Scientist: The target is a DUF4375 domain-containing protein, with this sequence: MEGTDRLIRSLDPEDKQAIALLDLQTLARENGERIFQATEPAYGVLACLRMWEILIARMEDGWAGQDYYMVGGYLNVLTFRDGIEDFLEAMPSALSTKIGRCVEQLDARYRAVTWEDGGAELSQSWQPLAERREIRWWWTRRPIDLPPGW

The starting minibinder is: MNKEEVYKYFEKVKKEFEKKAKEEDGDKLEATLEIDELNIIPLTITIITKDKKFTFHFDLPAEGLSNEEIKTQIFFDFKEARDFVRKEKAQ

Backbone model:
Amino acid sequence: MEGTDRLIRSLDPEDKQAIALLDLQTLARENGERIFQATEPAYGVLACLRMWEILIARMEDGWAGQDYYMVGGYLNVLTFRDGIEDFLEAMPSALSTKIGRCVEQLDARYRAVTWEDGGAELSQSWQPLAERREIRWWWTRRPIDLPPGW
Amino acid sequence: MNKEEVYKYFEKVKKEFEKKAKEEDGDKLEATLEIDELNIIPLTITIITKDKKFTFHFDLPAEGLSNEEIKTQIFFDFKEARDFVRKEKAQ
Repeated sequence: MEGTDRLIRSLDPEDKQAIALLDLQTLARENGERIFQATEPAYGVLACLRMWEILIARMEDGWAGQDYYMVGGYLNVLTFRDGIEDFLEAMPSALSTKIGRCVEQLDARYRAVTWEDGGAELSQSWQPLAERREIRWWWTRRPIDLPPGW
Repeated sequence: MNKEEVYKYFEKVKKEFEKKAKEEDGDKLEATLEIDELNIIPLTITIITKDKKFTFHFDLPAEGLSNEEIKTQIFFDFKEARDFVRKEKAQ
């Protein structure tokens, strides 16, 4: 995962401290909704970026030609991209610039392997998406090549 | 997360489903699991039938999950892959 790994190598101690603070805030919110108390957030900053990159890389590899990828997994990854957008709003300016460049590059790669359909394909799998008024742009696209078993 | 416990459970479930696939379905099942430094778990399950090879990818974001939740998801991923192949063979 070169894009996320390159970003991680570029983080200085102040960047890592800011990420840790955001992750603690996310953890506190998530633990308020959980039955058990976790020590790390599900929607941590770097974890969201890695999940976004993994999905994009699978599409760029053409789903390895014949590999099956479930639409539910695809939809789940889009929620991690939602998390990235939320974090970019909360970050210090210098960190937001670094992470923003990584996200812009990943988003460009996502656009290159998907096309715009107004959410038509994804809404077949998730009724609440079909009824939403406010939909972030990554939800309104579908993979150019659908994997087997979609 | 206790990574050793997750890997041990994965191996247990893999052996159970390898046996089921061979004895009940006549299929060969293979699987790999890797836990990365961000606690993302790419699970790959391959089921080889007489006619076709099916490979499934399940990318589990395990950060913030209990070991019991991770184990449950691993089991369901194996079940989902096997159920899919069985449905495809019946068509």

Every structure and binding outcome we discuss is computed rather than measured.

Tell me whether Asp59Asn leaves the binder binding better or worse than the starting design.

Colleague: Far worse, by prediction. Binder Asp59, on strand 3, forms a salt bridge with target Arg58. Asparagine is similar in size but neutral, and the variant has no reliable placement on the target, which suggests the charge matters.

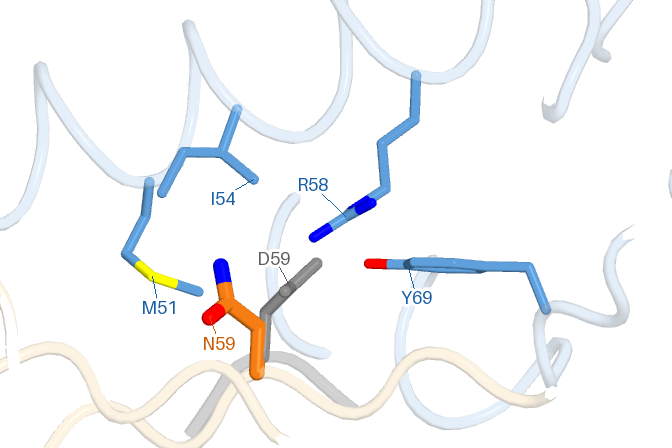
Asp59Asn overlaid on the earlier pose near target Arg58, with the old side chain gray, the new one orange and target residues blue. Here and below, any dashes link polar atoms that lie close in one sampled model; the text goes by what most predictions agree on, which may be fewer bonds.

Scientist: What's the binding outcome of Thr55Val with Glu63Lys?

Colleague: A predicted reduction. Binder Thr55 rests against target Asp67 and pairs backbones with target Tyr68, while the binder's loop residue Glu63 sits beside the like-charged target Glu40. Lysine looks complementary, but the new binding arrangement is uncertain, and neither substitution can be blamed alone.

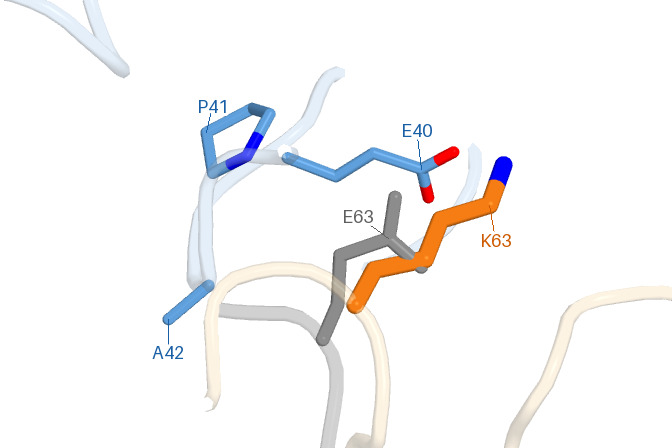
Glu63Lys beside target Glu40, Pro41 and Ala42.

Scientist: Is Leu38Val a gain-of-affinity substitution?

Colleague: No, it reduces predicted affinity. Leu38 reaches from a binder loop to target Leu46 and Arg50. The shorter valine may not span that gap, though the modelled complex is too uncertain to show this.

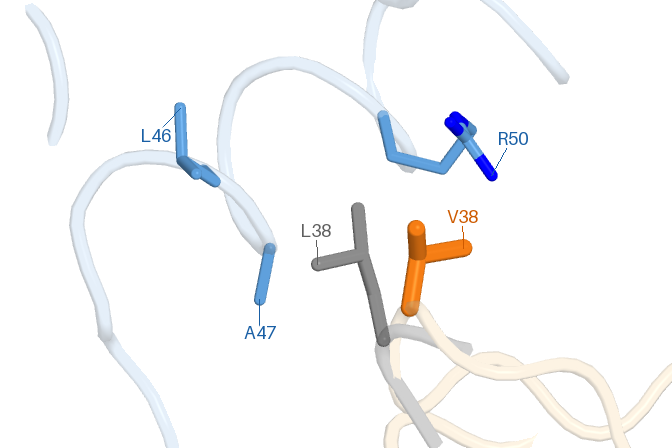
Leu38Val overlaid on the earlier pose, with target Leu46, Ala47 and Arg50.

Scientist: With Leu60Gln and Glu63Asn together, does the binder hold the target better or worse than the running best?

Colleague: Far better in the predictions, and this becomes the running best. Binder Asn63 keeps the contact with target Glu40 and replaces a like-charge pairing with a hydrogen bond. Binder Asp59 also settles against target Arg58. Relief of repulsion is a plausible cause, although Leu60Gln, on strand 3, may contribute despite making no steady target contact before or after.

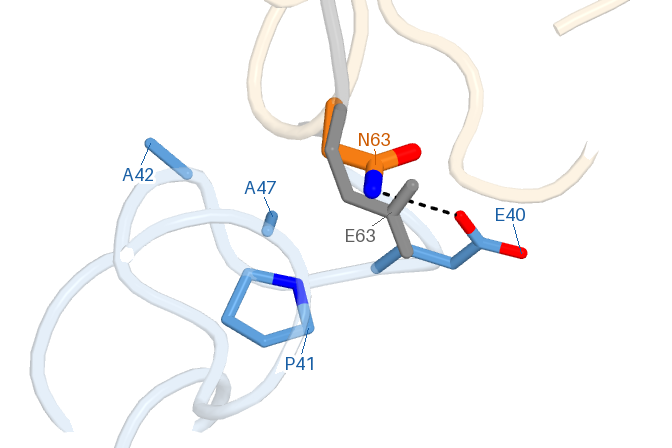
Glu63Asn with target Glu40, Pro41, Ala42 and Ala47.

Scientist: On that background, what comes of Lys52Val with Phe54Ile?

Colleague: A large predicted reduction. Binder Phe54, on strand 3, lies against target Tyr68, which binder Lys52 only grazes from a loop. The variant finds no dependable pose. Losing aromatic packing could matter, but the two effects aren't separated.

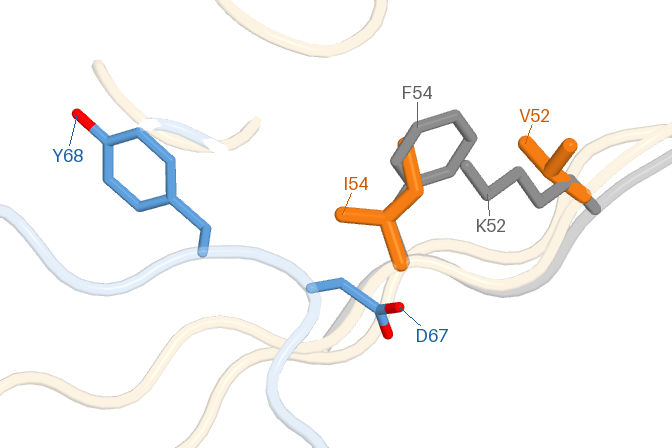
Phe54Ile and Lys52Val near target Asp67 and Tyr68.

Scientist: Does His57Asp raise affinity?

Colleague: No, predicted affinity falls sharply. Binder His57, on strand 3, hydrogen-bonds to target Arg58 and Asp67, touches target Tyr69 and pairs backbones with target Tyr68. The variant's placement is unresolved, but aspartate probably fills this space poorly and repels Asp67.

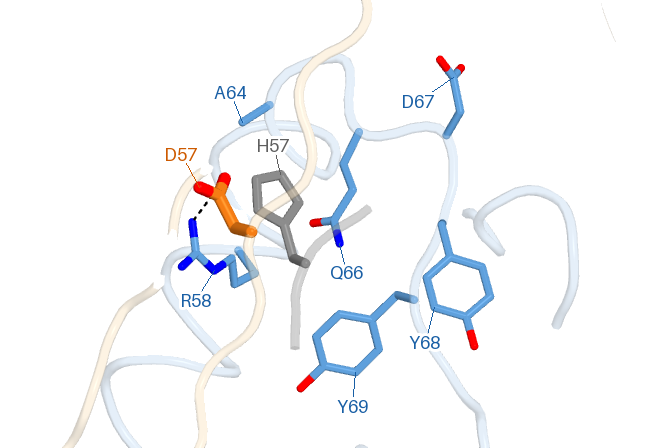
His57Asp among target Arg58, Asp67, Tyr68 and Tyr69.

Scientist: Tell me whether Asp36Tyr with Asn63Lys binds better or worse than the running best.

Colleague: Far worse, as modelled, with no convincing bound arrangement. Two binder loop contacts are at stake: Asp36's salt bridge to target Arg50, which tyrosine cannot make, and Asn63's hydrogen bond to target Glu40. Either could matter.

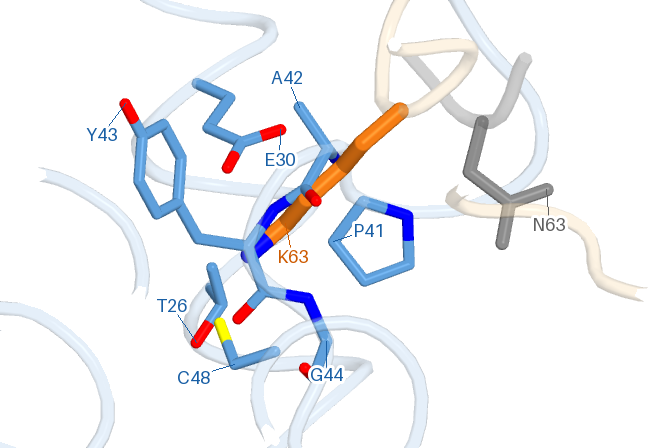
Asn63Lys overlaid on the earlier pose, near target Pro41, Ala42 and Tyr43.

Scientist: What's the binding outcome of Pro61Asn?

Colleague: A large predicted improvement, so it joins the running best. Binder Pro61, on strand 3, nestles against target Met51 and Phe80. Asparagine keeps both contacts and adds a hydrogen bond to the backbone of target Ala42. Proline has no hydrogen-bond donor, so this added polar contact plausibly explains the gain, even though binder Asn39 loses its bond to target Glu40.

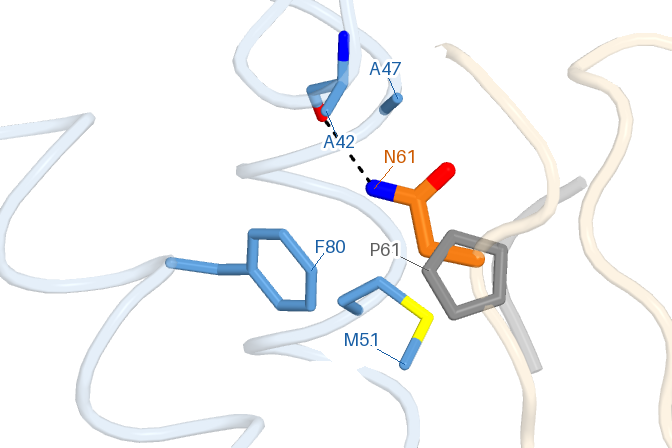
Pro61Asn with target Ala42, Met51 and Phe80.

Scientist: Is Phe56Met a gain-of-affinity substitution?

Colleague: No, it lowers computed affinity. Binder Phe56, on strand 3, spans target Tyr68 and Met70, whereas methionine reaches only Tyr68. The strand also seems to slip: binder Lys52 gains a salt bridge to target Asp67, but binder Thr55 loses its backbone pairing with Tyr68. The ring may help hold the strand in place.

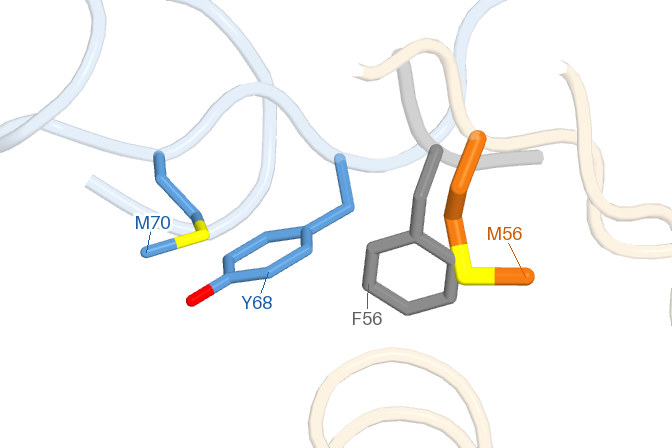
Phe56Met beside target Tyr68 and Met70.

Scientist: Is binding better or worse with Leu38Met and Phe58Met?

Colleague: It's predicted to be much worse. Binder Met38 keeps leucine's partners and adds target Ile8, but neighboring Glu37 loses its salt bridge to target Arg50, along with its unfavorable closeness to target Asp5. On binder strand 3, position 58 gives up a faint contact with target Met70. Either substitution could be responsible.

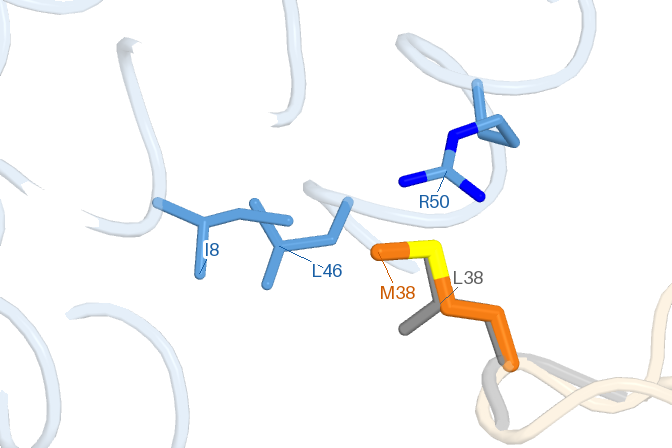
Leu38Met with target Ile8, Leu46 and Arg50.

Scientist: How does binding respond to Asp36Trp with Phe58Asp?

Colleague: With a predicted reduction. Binder Trp36 leans on target Ile54 instead of pairing with target Arg50, and binder Glu37 loses its bridge to that arginine too. Binder Asp58 has no steady partner, and binder Phe54 leaves target Tyr68. The new hydrophobic contact apparently fails to offset these losses.

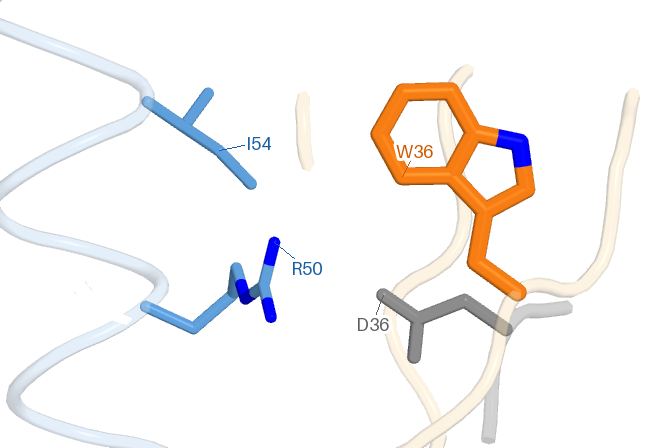
Asp36Trp near target Arg50 and Ile54.

Scientist: Do Phe54Tyr and Asn63Lys together increase affinity?

Colleague: No, expected affinity drops steeply. Binder Tyr54 still meets target Tyr68, and binder Lys63 gains a salt bridge to target Glu40 and contact with target Ala47. However, binder Glu37 loses its bridge to target Arg50. These contacts don't readily explain so large a drop.

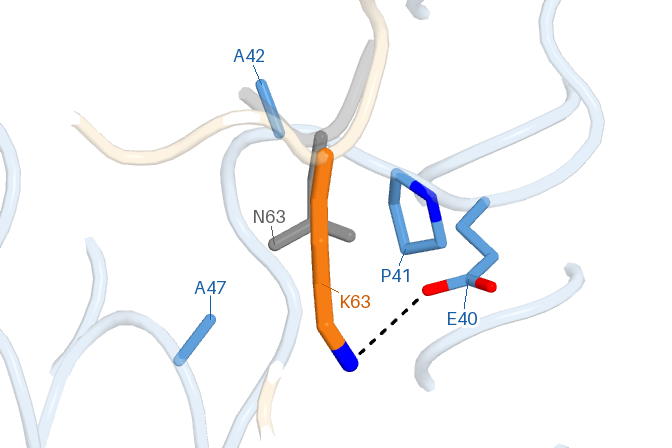
Asn63Lys beside target Glu40 and Ala47.

Scientist: Tell me whether Asn63Ile binds better or worse than the running best.

Colleague: Far worse, by prediction. In the running best, binder Asn63 touches target Glu40, though it no longer hydrogen-bonds to it. Isoleucine yields no trustworthy pose. A branched, nonpolar side chain may suit neither the loop's shape nor its charged neighbor.

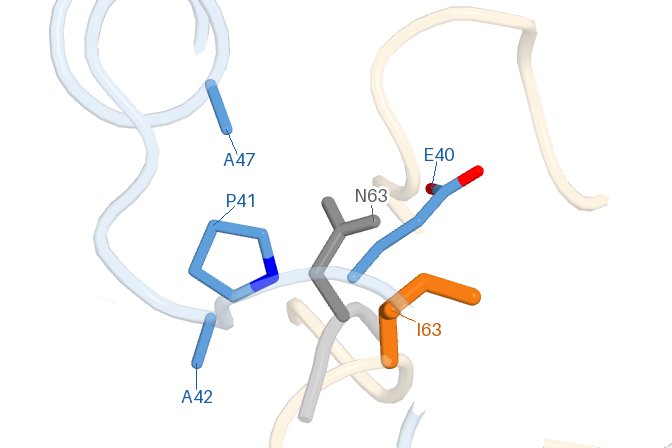
Asn63Ile with target Glu40, Pro41, Ala42 and Ala47.

Scientist: What's the binding outcome of Tyr7Arg with Phe54Tyr?

Colleague: A predicted improvement, and both enter the running best. Binder position 7, in helix 1, has no steady target contact either way, and position 54 lets go of target Tyr68. Instead, binder Phe58 settles onto target Tyr68 and Met70, and binder Glu80 hydrogen-bonds to Tyr68, while binder Phe56 and Glu80 leave Met70. This rearrangement may explain the gain, but neither substitution earns the credit alone.

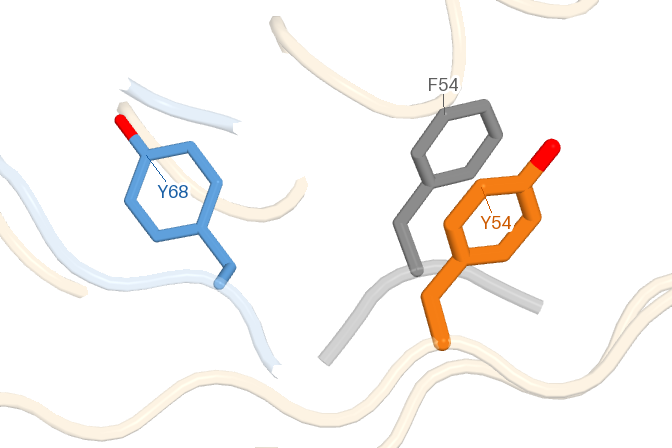
Phe54Tyr near target Tyr68.

Scientist: Does Leu38Phe with Asp59Tyr bring a gain in affinity?

Colleague: No, a large predicted loss. Binder Phe38 adds contact with target Ile8, and binder Tyr59 lies against target Ile54 and Arg58. But the salt bridge to Arg58 disappears, as does binder Asp36's bridge to target Arg50. Extra bulk seems a poor exchange for charge pairing.

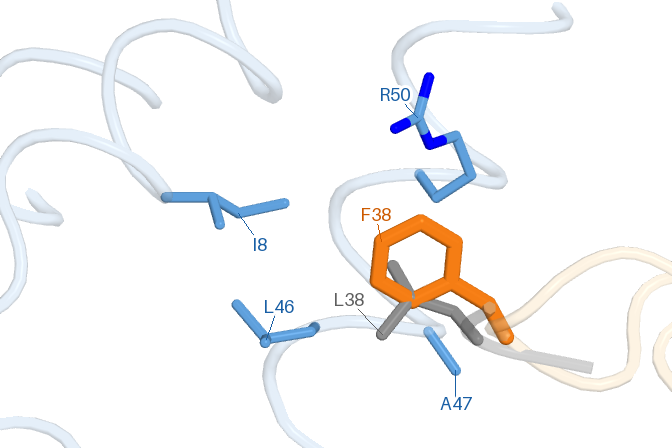
Leu38Phe among target Ile8, Leu46 and Arg50.

Scientist: Does the His57Glu variant bind the target better or worse than the running best?

Colleague: Far worse, as computed. Binder Glu57 forms a salt bridge with target Arg58 but loses histidine's hydrogen bonds to target Asp67 and the Tyr68 backbone. Binder Thr55 loses its backbone pairing too. As with aspartate, repulsion from Asp67 may dislodge the strand.

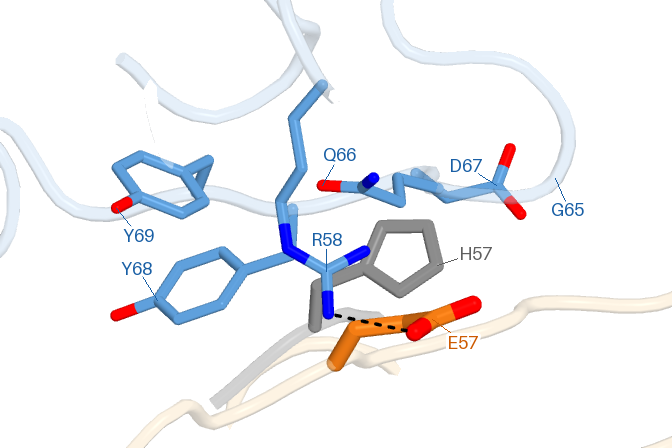
His57Glu with target Arg58, Gln66, Asp67 and Tyr68.

Scientist: Which design is best overall?

Colleague: The one carrying Tyr7Arg, Phe54Tyr, Leu60Gln, Pro61Asn and Glu63Asn. It has a confidently modelled interface and is predicted to bind far better than the start: MNKEEVRKYFEKVKKEFEKKAKEEDGDKLEATLEIDELNIIPLTITIITKDKKYTFHFDQNANGLSNEEIKTQIFFDFKEARDFVRKEKAQ

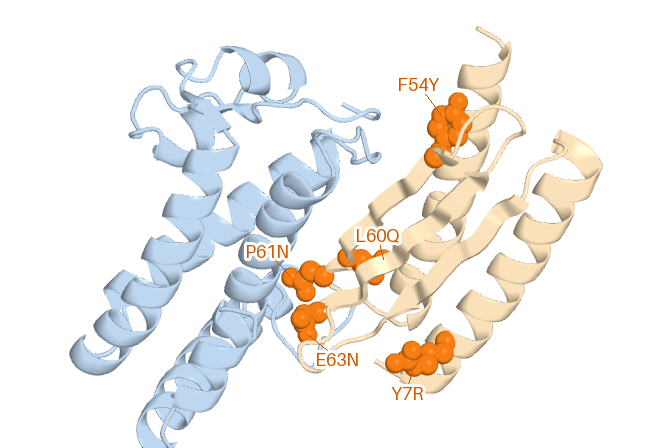
The final complex, with the target pale blue, the binder pale orange and side chains that differ from the start as orange spheres.

Scientist: What does this target want from a binder?

Colleague: The predictions favor a strand whose positions 55 and 57 pair backbones with target Tyr68, with histidine at 57 linking target Arg58 and Asp67, and phenylalanines at 56 and 58 covering target Tyr68 and Met70. They favor acidic binder residues facing the target's arginines: Asp36 and Glu37 at Arg50, and Asp59 at Arg58. Leucine suits binder position 38, while small, neutral, polar asparagine suits 61 and 63, beside target Ala42 and Glu40.

In the binder, they disfavor acids at 57, losing the charge at 59, methionine at 56, valine at 38 and isoleucine at 63. Lysine at 63 and methionine or phenylalanine at 38 also fare poorly, though each appears only alongside another substitution. Overall, the predictions favor adding contacts where the existing salt bridges and backbone pairing survive.